Antibody variants against a DUF469 family protein

The target is a DUF469 family protein from Akkermansiaceae.

Target sequence: MKKRLRKKYRVGEFKELCFEFSFDYKGDVAAPECEQFLHAFVEECIEANGLDCEGNITDDSCNIIAKAVDPTQTSEAQRQAVKSWLEARSDVELKSFGELQDAWYASC

Starting antibody Fv, numbered sequentially along each chain: VH: QVQLLQSGAELVRPGASVTLSCKASGYFNIFVQIHWVKQTPVRGLDWIGAFGPGNGKSASNQKVKGRAILTADKSSSTAYMELRSLTSEDSAVYYCTRSLLFLHVQVWGTGTTVTVSS VL: DVLMTQTPLSLPVSLGGQASISCRSSQSLVSSKGNNRLEWYLQKPGQSPKLLIYKASNRLSGVPDRFSGSGSGTDFTLKISRVETEDLGVYYCFQHLQDPYTFGGGTKLEIK

This is the structural model for those sequences.
């Protein structure tokens, strides 16, 4: 398949990947430690691993979709780094942690 | 402690639009939602809607029926509410507030008084 | 919409006395995880509202233990023991389980 068509259809080297996960924060959301946790999550878990993320709240859980800053570069190493960071936290209960999936066609 | 600084008082004519601003002293991370609340002496506090700068999603009270447009600019840490087609019933104090995650850490803005008169 | 009914509308109290404020919702405020999505706010004259209680009974850091929230489902109570002049103002309950989020009508606490 020609490069132009691979880019148009987001396949091959142009395929964009993401992964989804959900967790509960066990600490007191009204305490200063909650904001410290949120800063640490964004800086150490997401940005330090070359990722961006978005999230929402459903049923009192934090639901995150993460992908590399260049989504064609999202890797299993990044996914494992996020999973390990969350599993190391005593103030987090990990509810689900998904595999790499197609960012364009999977989130619908 | 995060603070929310709101724009100054507005005097506007019926039928016009107004845009209110709400500047946070901290960054808008993916966990932040900015809410807007209307206050009048008769009705007390009325929730207008919310906007998530991290996901670009908004929700609004049906009572404003699409007249309220909620946005934010992450680079300036500023949230906006545009209220269109103003009537005298829109005269109120409007607050912005910030919530985190699935609970509300209730940091309230200073309030903006909007007066709609001919 | 979830209707939030507060009683009384006005509550005169003696300094050092006790106050009790009721909030009733038209629907259960219990989330799928069993938490009550019910908050209590105090607005002092000339100030923005301030959060006192979240999840129906949890005091925000810095709120005196003479403030006590209770109740579950549709019936909630805020109790204030040893009322001080700093406690005067309008109290609001607030639900954030169902869109649109809604406030109670308010209860004005005042010294008689």
């Amino acid at each position: 398949m020609k490069k132009r068509l691979r880019k148009k259809y987001r396949v091959g080297e142009f395929k964009e990947l993401c992964f989804e996960f959900s967790f509960d924060y066990k600490g007191d959301v009204a305490a200063p430690e909650c904001e410290q946790f949120l800063h640490a999550f964004v800086e150490e878990c997401i940005e330090a691993n070359g990722l961006d993320c978005e999230g929402n709240i459903t049923d009192d859980s934090c639901n995150i979709i993460a992908k590399a800053v260049d989504p064609t570069q999202t890797s299993e190493a990044q996914r494992q780094a996020v999973k390990s960071w969350l599993e190391a936290r005593s103030d987090v209960e990990l509810k689900s942690f998904g595999e790499l999936q197609d960012a364009w066609y999977a989130s619908c | 402690q995060v603070q929310l600084l709101q724009s100054g008082a507005e005097l506007v004519r019926p039928g016009a639009s107004v845009t209110l601003s709400c500047k946070a002293s901290g960054y808008f991370n993916i966990f932040v939602q900015i809410h807007w609340v209307k206050q009048t002496p008769v009705r007390g506090l009325d929730w207008i809607g919310a906007f998530g700068p991290g996901n670009g999603k908004s929700a609004s009270n049906q009572k404003v029926k699409g007249r309220a447009i909620l946005t934010a600019d992450k680079s300036s840490s500023t949230a906006y509410m545009e209220l269109r087609s103003l009537t005298s019933e829109d005269s109120a104090v409007y607050y912005c507030t910030r919530s985190l995650l699935f609970l509300h850490v209730q940091v309230w803005g200073t309030g903006t008084t909007v007066t709609v008169s001919s | 919409d979830v209707l939030m009914t507060q009683t009384p509308l006005s509550l005169p109290v003696s300094l050092g006395g006790q106050a009790s404020i009721s909030c009733r919702s038209s629907q259960s405020l219990v989330s799928s995880k069993g938490n009550n999505r019910l908050e209590w706010y105090l607005q002092k004259p000339g100030q923005s509202p301030k959060l006192l209680i979240y999840k129906a009974s949890n005091r925000l850091s810095g709120v005196p233990d003479r403030f006590s929230g209770s109740g579950s489902g549709t019936d909630f109570t805020l109790k204030i023991s040893r009322v001080e002049t700093e406690d005067l103002g309008v109290y609001y309950c607030f639900q954030h389980l169902q869109d649109p989020y809604t406030f109670g009508g308010g209860t004005k606490l005042e010294i008689k």

All structures and binding effects here are computed predictions, not measurements.

1. Q: Heavy-chain G54 in CDR-H2 grazes target E54, and light-chain L60 in CDR-L2 rests on target A30. Is the antibody predicted to bind better with heavy-chain G54→R / light-chain L60→F? A: No, about the same. R54 forms a salt bridge with target D52 and F60 stays on A30, but the pose shifts, perhaps offsetting any gain. The starting design remains the incumbent.

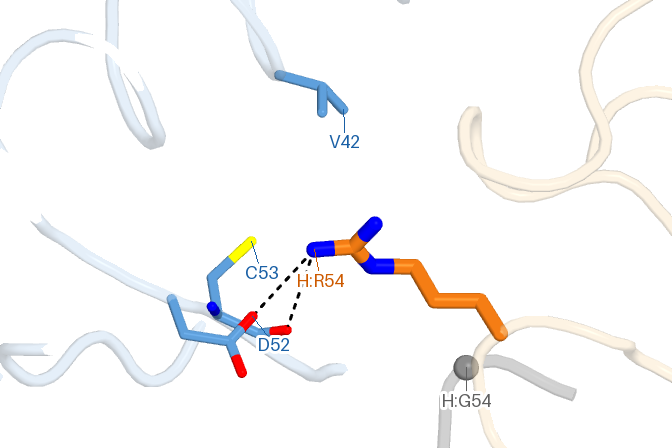
Heavy-chain G54→R near target V42, D52 and C53, with the old side chain gray, the new one orange and target residues blue. Only one of the repeated predictions is pictured each time, with dashes for its possible hydrogen bonds; the text counts only contacts that most of the models share.

2. Q: Light-chain K33 in CDR-L1 forms a salt bridge with target D24, touches D59 and hydrogen-bonds to S61; light-chain L60 meets target A30. Can you say whether light-chain K33→H / L60→F improves predicted attachment? A: It attaches less well, and no reliable pose emerges. Since F60 was tolerated in variant 1, suspicion falls on the histidine.

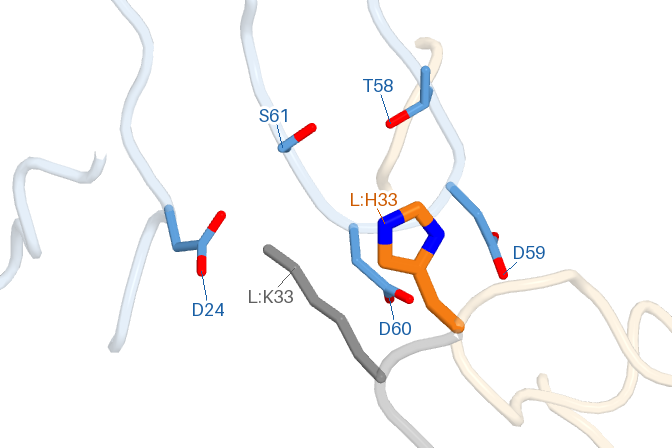
Light-chain K33→H near target D24, D59, D60 and S61.

3. Q: Heavy-chain G52 (CDR-H2) and H104 (CDR-H3) make no lasting target contact, while light-chain L60 lies against target A30. True or false: heavy-chain G52→S / H104→F / light-chain L60→F strengthens predicted binding. A: True, it improves. S52 and F104 still lack stable contacts and F60 keeps A30, so the contacts do not explain the gain. All three substitutions enter the incumbent.

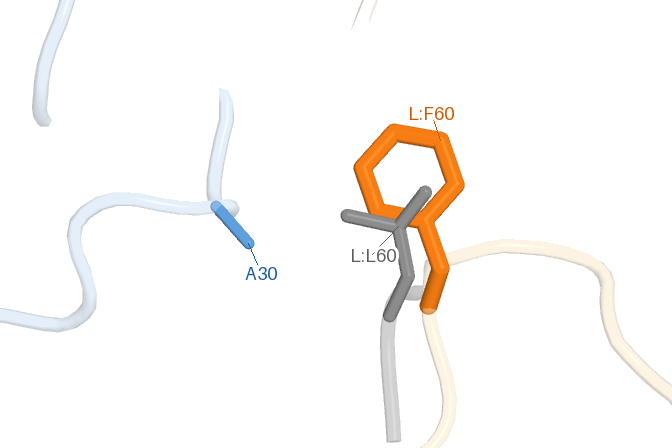
Light-chain L60→F beside target A30.

4. Q: Light-chain K33 now engages target D24, D60 and S61. Is binding predicted to be better with K33→H alone? A: No, worse. H33 touches target D59 and hydrogen-bonds to its backbone, but loses the D24 salt bridge. Mostly uncharged, histidine probably suits this aspartate-rich patch less well than lysine.

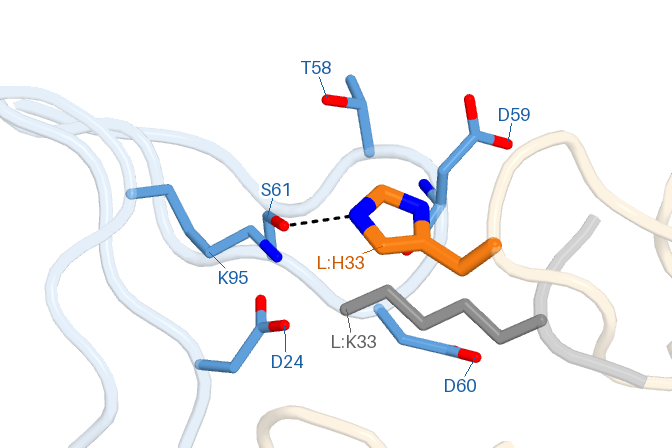
Light-chain K33→H near target D24, D59, D60, S61 and K95.

5. Q: Heavy-chain L101 in CDR-H3 contacts target V29, L38 and I57. Light-chain N35 brushes target D60, and light-chain framework Y54 hydrogen-bonds to target D28 and lies on A30. Would heavy-chain L101→I / light-chain N35→D / Y54→N be expected to attach better? A: No, less well. I101 touches only target I57 and C62, D35 has no stable partner, and N54 loses the D28 bond. Lost packing or an acid placed near target D60 could be responsible.

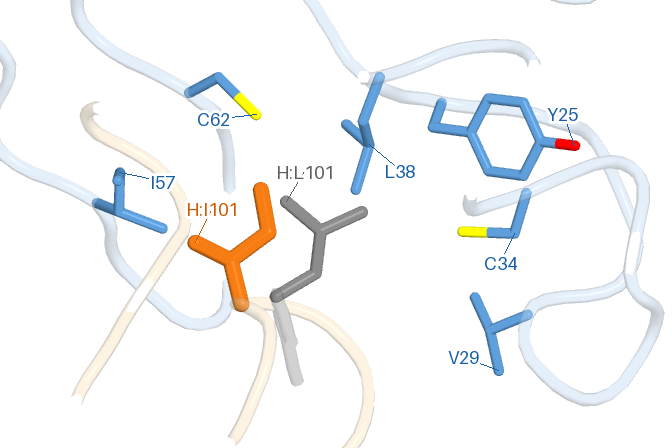
Heavy-chain L101→I among target V29, L38, I57 and C62.

6. Q: Neither heavy-chain K57 (CDR-H2) nor V105 (CDR-H3) holds a target contact. True or false: heavy-chain K57→E / V105→L strengthens modelled binding. A: True, and both join the incumbent. Neither new residue engages the target, but heavy-chain N29 and F31 reach target V42 and heavy-chain F104 reaches target A30, while some other CDR-H3 contacts lapse. The effect may be indirect, through loop positioning.

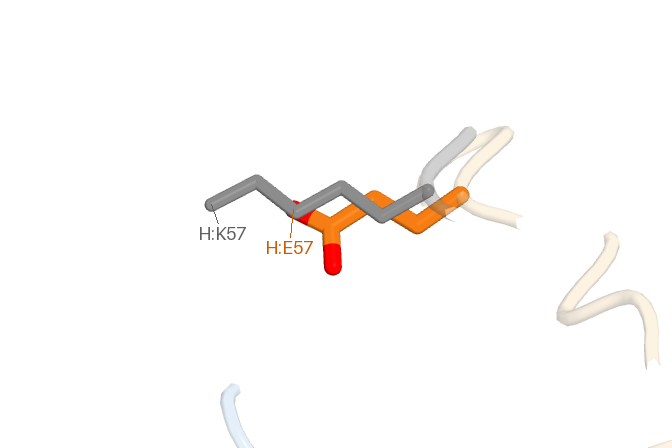
Heavy-chain K57→E, with no target residue close enough to draw.

7. Q: Heavy-chain F31 in CDR-H1 nestles among target L38, F41 and V42 on a helix and F23, I57 and C62 on strands. Does F31→M give better predicted binding? A: No, far worse. M31 keeps only L38 and F41. A slim, flexible side chain apparently cannot span this hydrophobic pocket as the ring does.

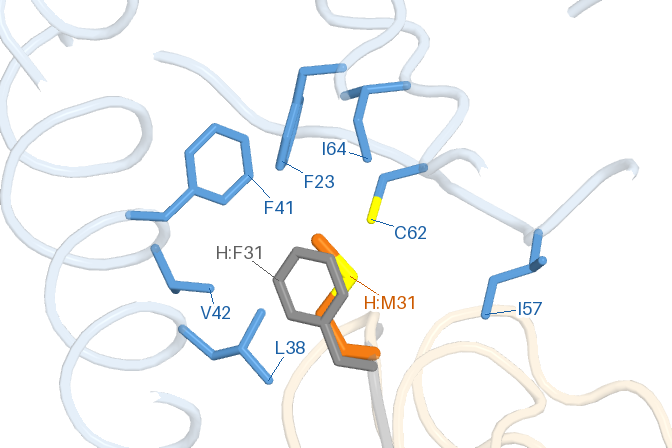
Heavy-chain F31→M among target F23, L38, F41, V42, I57 and C62.

8. Q: Heavy-chain L103 rests on target V29. In light-chain CDR-L1, S31 has no lasting partner and R37 forms a salt bridge with target D59. Can you tell whether heavy-chain L103→F / light-chain S31→R / R37→K improves predicted attachment? A: It attaches far less well. F103 moves to target A30, R31 finds no partner, and K37 only skims target D60. Light-chain R37's salt bridge goes, as does light-chain K33's to target D24, so weakened charge pairing is a plausible cause.

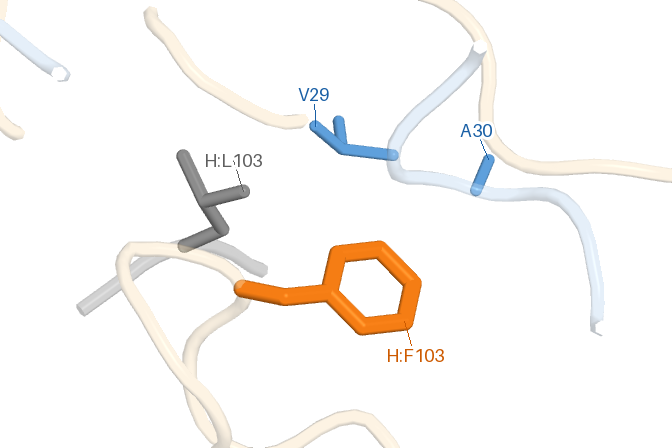
Heavy-chain L103→F beside target V29 and A30.

9. Q: Heavy-chain L100 contacts target E35 and L38, L101 contacts target L38 and I57, and F102 grazes that same I57. True or false: heavy-chain L100→G / L101→S / F102→Y strengthens predicted binding. A: False; it gets far weaker, and the model finds no dependable pose. Removing both leucines probably strips CDR-H3 of its hydrophobic hold on the helix, though the tyrosine may contribute.

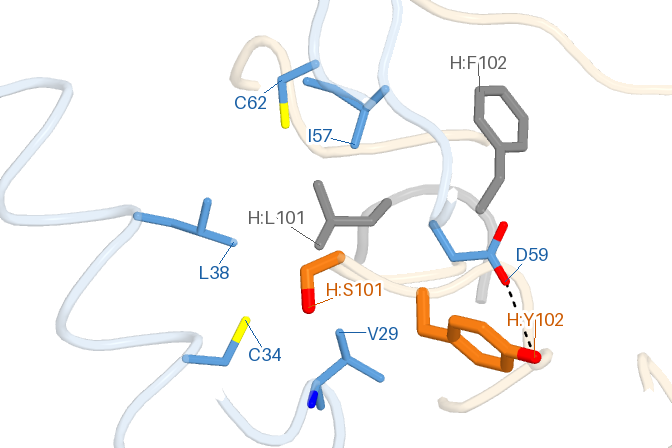
Heavy-chain L101→S / F102→Y near target V29, L38, I57 and C62.

10. Q: Heavy-chain F102 makes only glancing contact with target I57. Is the antibody predicted to bind better with F102→S? A: Yes, better, and the incumbent takes the serine. S102 settles against I57, although heavy-chain N29 leaves target V42. The bulky ring was contributing little, and a small residue may let the loop sit closer.

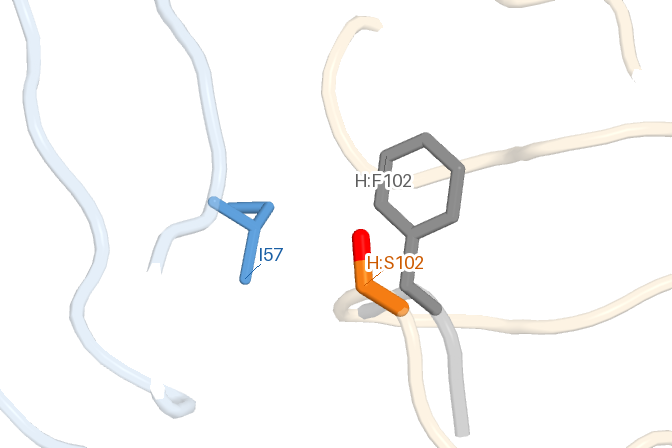
Heavy-chain F102→S beside target I57.

11. Q: Light-chain K33 pairs with target D24, and both touches target D59 and hydrogen-bonds to its backbone. Would K33→R be expected to attach better? A: No, about as before, so lysine stays. R33 gives up those contacts and lies near the like charge of target K95. Given the histidine result, positive charge near the acidic patch may matter more than any particular salt bridge.

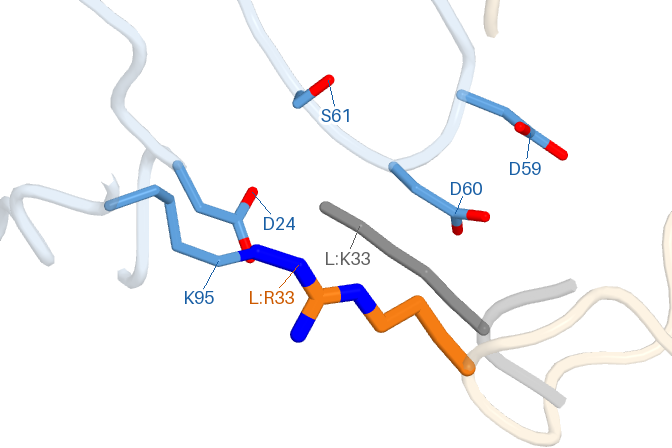
Light-chain K33→R near target D24, D59 and K95.

12. Q: Heavy-chain S58 in CDR-H2 has no consistent target contact. True or false: S58→A strengthens computed binding. A: False; it is essentially unchanged. A58 is equally uninvolved, suggesting that the hydroxyl matters little. The incumbent stands.

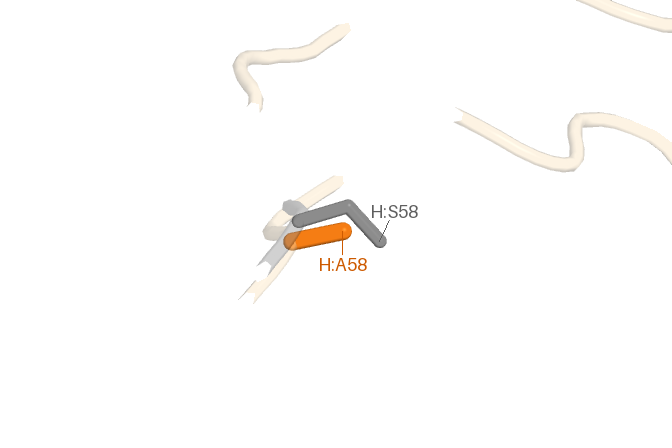
Heavy-chain S58→A, with no target residue within drawing range.

13. Q: Heavy-chain R98 in CDR-H3 forms a salt bridge with target E35, and heavy-chain L101 leans on target L38. Does heavy-chain R98→Y / L101→M give better predicted binding? A: No, worse. Y98 hardly reaches E35, while M101 keeps L38 and adds target I57. Heavy-chain F31 also loses target F23 and C62. The missing salt bridge is a likely cost, although neither substitution is tested alone.

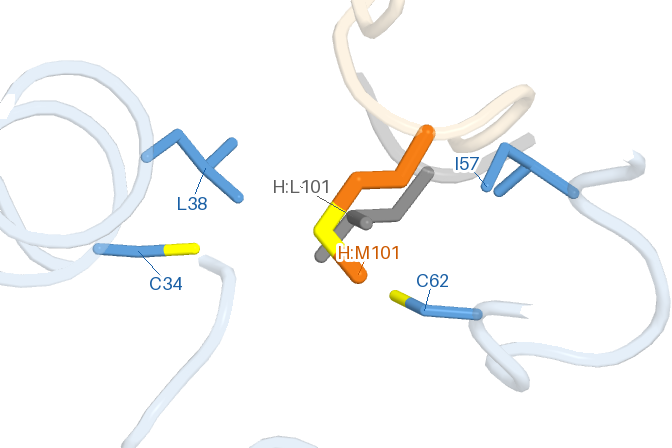
Heavy-chain L101→M near target C34, L38, I57 and C62.

14. Q: Heavy-chain L100 lies against target E35 and L38, and light-chain K33 engages target D24 and D59. Can you say whether heavy-chain L100→R / light-chain K33→Q improves modelled attachment? A: It attaches less well. R100 gains a salt bridge with target E35 and a hydrogen bond to the V29 backbone, but leaves L38. Q33 hydrogen-bonds to target S61 and the D60 backbone. These bonds apparently fail to repay the lost leucine packing, the lost lysine charge, or both.

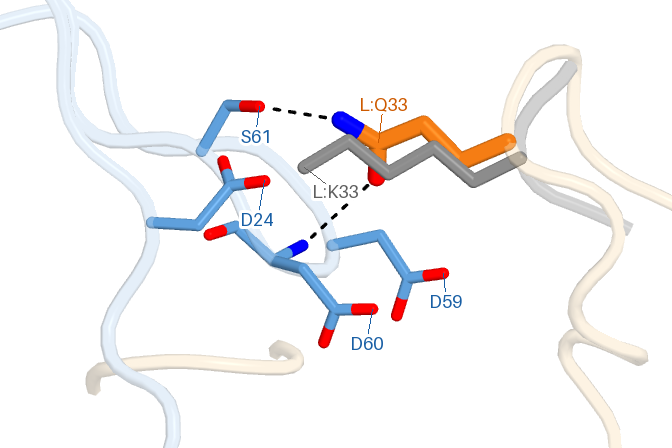
Light-chain K33→Q near target D24, D59, D60 and S61.

15. Q: Heavy-chain F31 sits among target F23, L38, F41, C62 and I64, and heavy-chain L101 also touches target L38. True or false: heavy-chain F31→L / L101→Y strengthens predicted binding. A: False; it gets far weaker. L31 loses target F23, F41 and I64 while picking up G55 and I57. Y101 spreads widely and hydrogen-bonds to the target Y25 backbone, but leaves L38. Variant 7 suggests that losing the ring at position 31 could account for much of the drop.

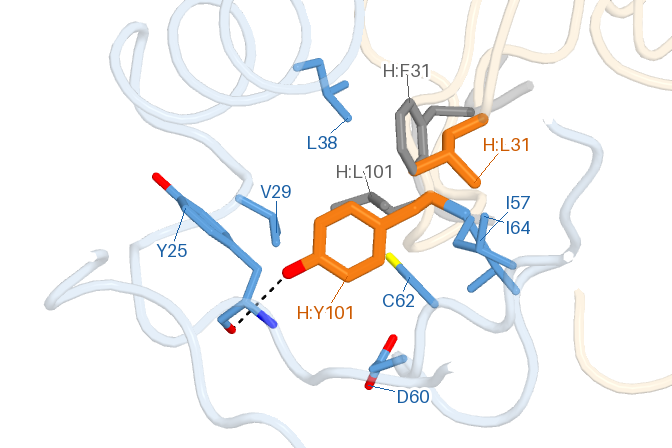
Heavy-chain F31→L / L101→Y among target Y25, V29, L38, I57, C62 and I64.

16. Q: Heavy-chain F28 in CDR-H1 has no regular target partner, heavy-chain L103 touches target V29, and heavy-chain F104 covers target V29 and A30. Is binding predicted to be better with heavy-chain F28→P / L103→I / F104→I? A: No, worse. P28 and I103 make no stable contact, and I104 only brushes V29. The isoleucines seem to cover this target loop poorly, though proline could also reshape CDR-H1.

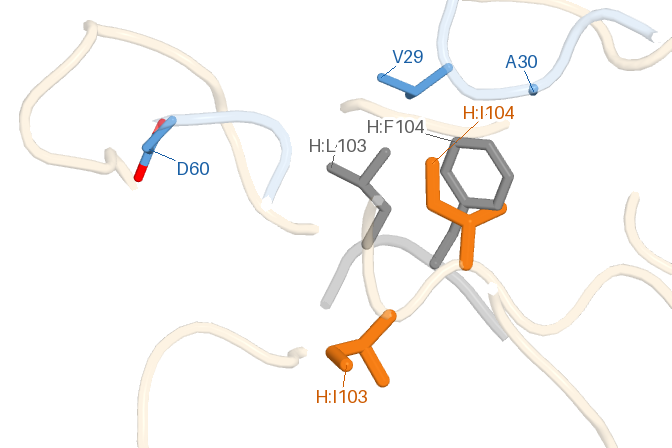
Heavy-chain L103→I / F104→I near target V29, A30 and D60.

17. Q: Heavy-chain I30 in CDR-H1 rests on target C53. Light-chain Y54 hydrogen-bonds to target D28 and lies over V29 and A30. Would heavy-chain I30→V / light-chain Y54→W be expected to attach better? A: No, less well. V30 keeps C53 and adds target E54, G55 and I64. W54 retains the packing but loses the D28 bond, so the missing tyrosine hydroxyl may be the cost.

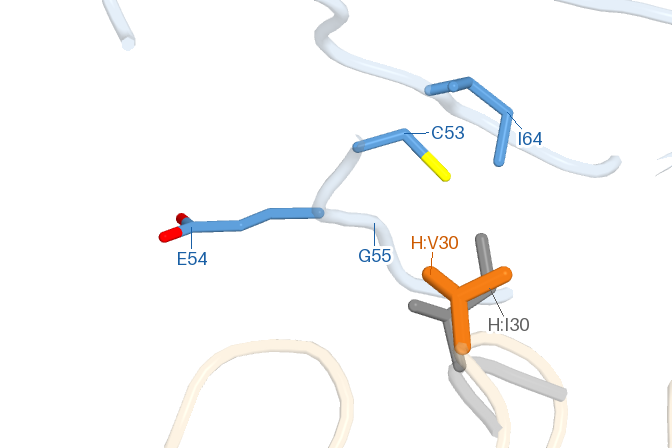
Heavy-chain I30→V near target C53, E54, G55 and I64.

The best design is variant 10, carrying heavy-chain G52→S / K57→E / F102→S / H104→F / V105→L and light-chain L60→F. It is predicted to bind far better than the start, with moderate confidence in the modelled interface.

Final sequence: VH: QVQLLQSGAELVRPGASVTLSCKASGYFNIFVQIHWVKQTPVRGLDWIGAFSPGNGESASNQKVKGRAILTADKSSSTAYMELRSLTSEDSAVYYCTRSLLSLFLQVWGTGTTVTVSS VL: DVLMTQTPLSLPVSLGGQASISCRSSQSLVSSKGNNRLEWYLQKPGQSPKLLIYKASNRFSGVPDRFSGSGSGTDFTLKISRVETEDLGVYYCFQHLQDPYTFGGGTKLEIK

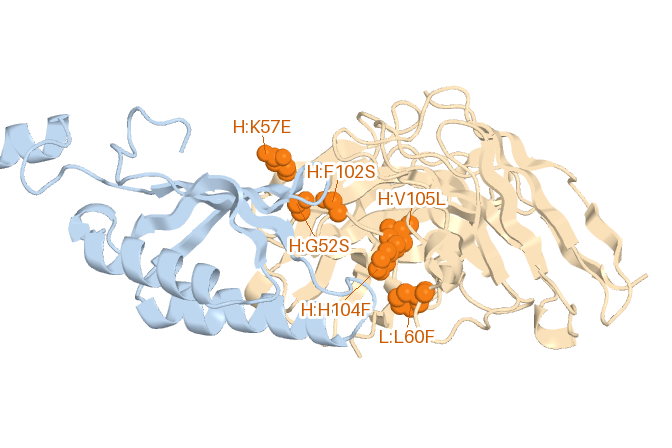
The final complex, with the target pale blue, the antibody pale orange and side chains that differ from the start as orange spheres.

The predictions favor a hydrophobic center with charge pairing around it. Heavy-chain F31 has the clearest support, filling the pocket of target F23, L38, F41, C62 and I64. Heavy-chain L100 and L101 suit target L38, and a small serine at heavy-chain 102 suits target I57. Heavy-chain L103 and F104 and light-chain F60 cover the target V29–A30 loop.

At the edges, the predictions favor lysine or arginine at light-chain 33, near the target's aspartates. Evidence from combined substitutions also supports keeping light-chain R37 by target D59 and D60, heavy-chain R98 opposite target E35, and light-chain Y54 with its hydroxyl on target D28.

They argue against replacing the heavy-chain F31 ring with an aliphatic side chain, stripping the CDR-H3 leucines, or removing positive charge from CDR-L1. Extra contacts do not reliably make up for such losses.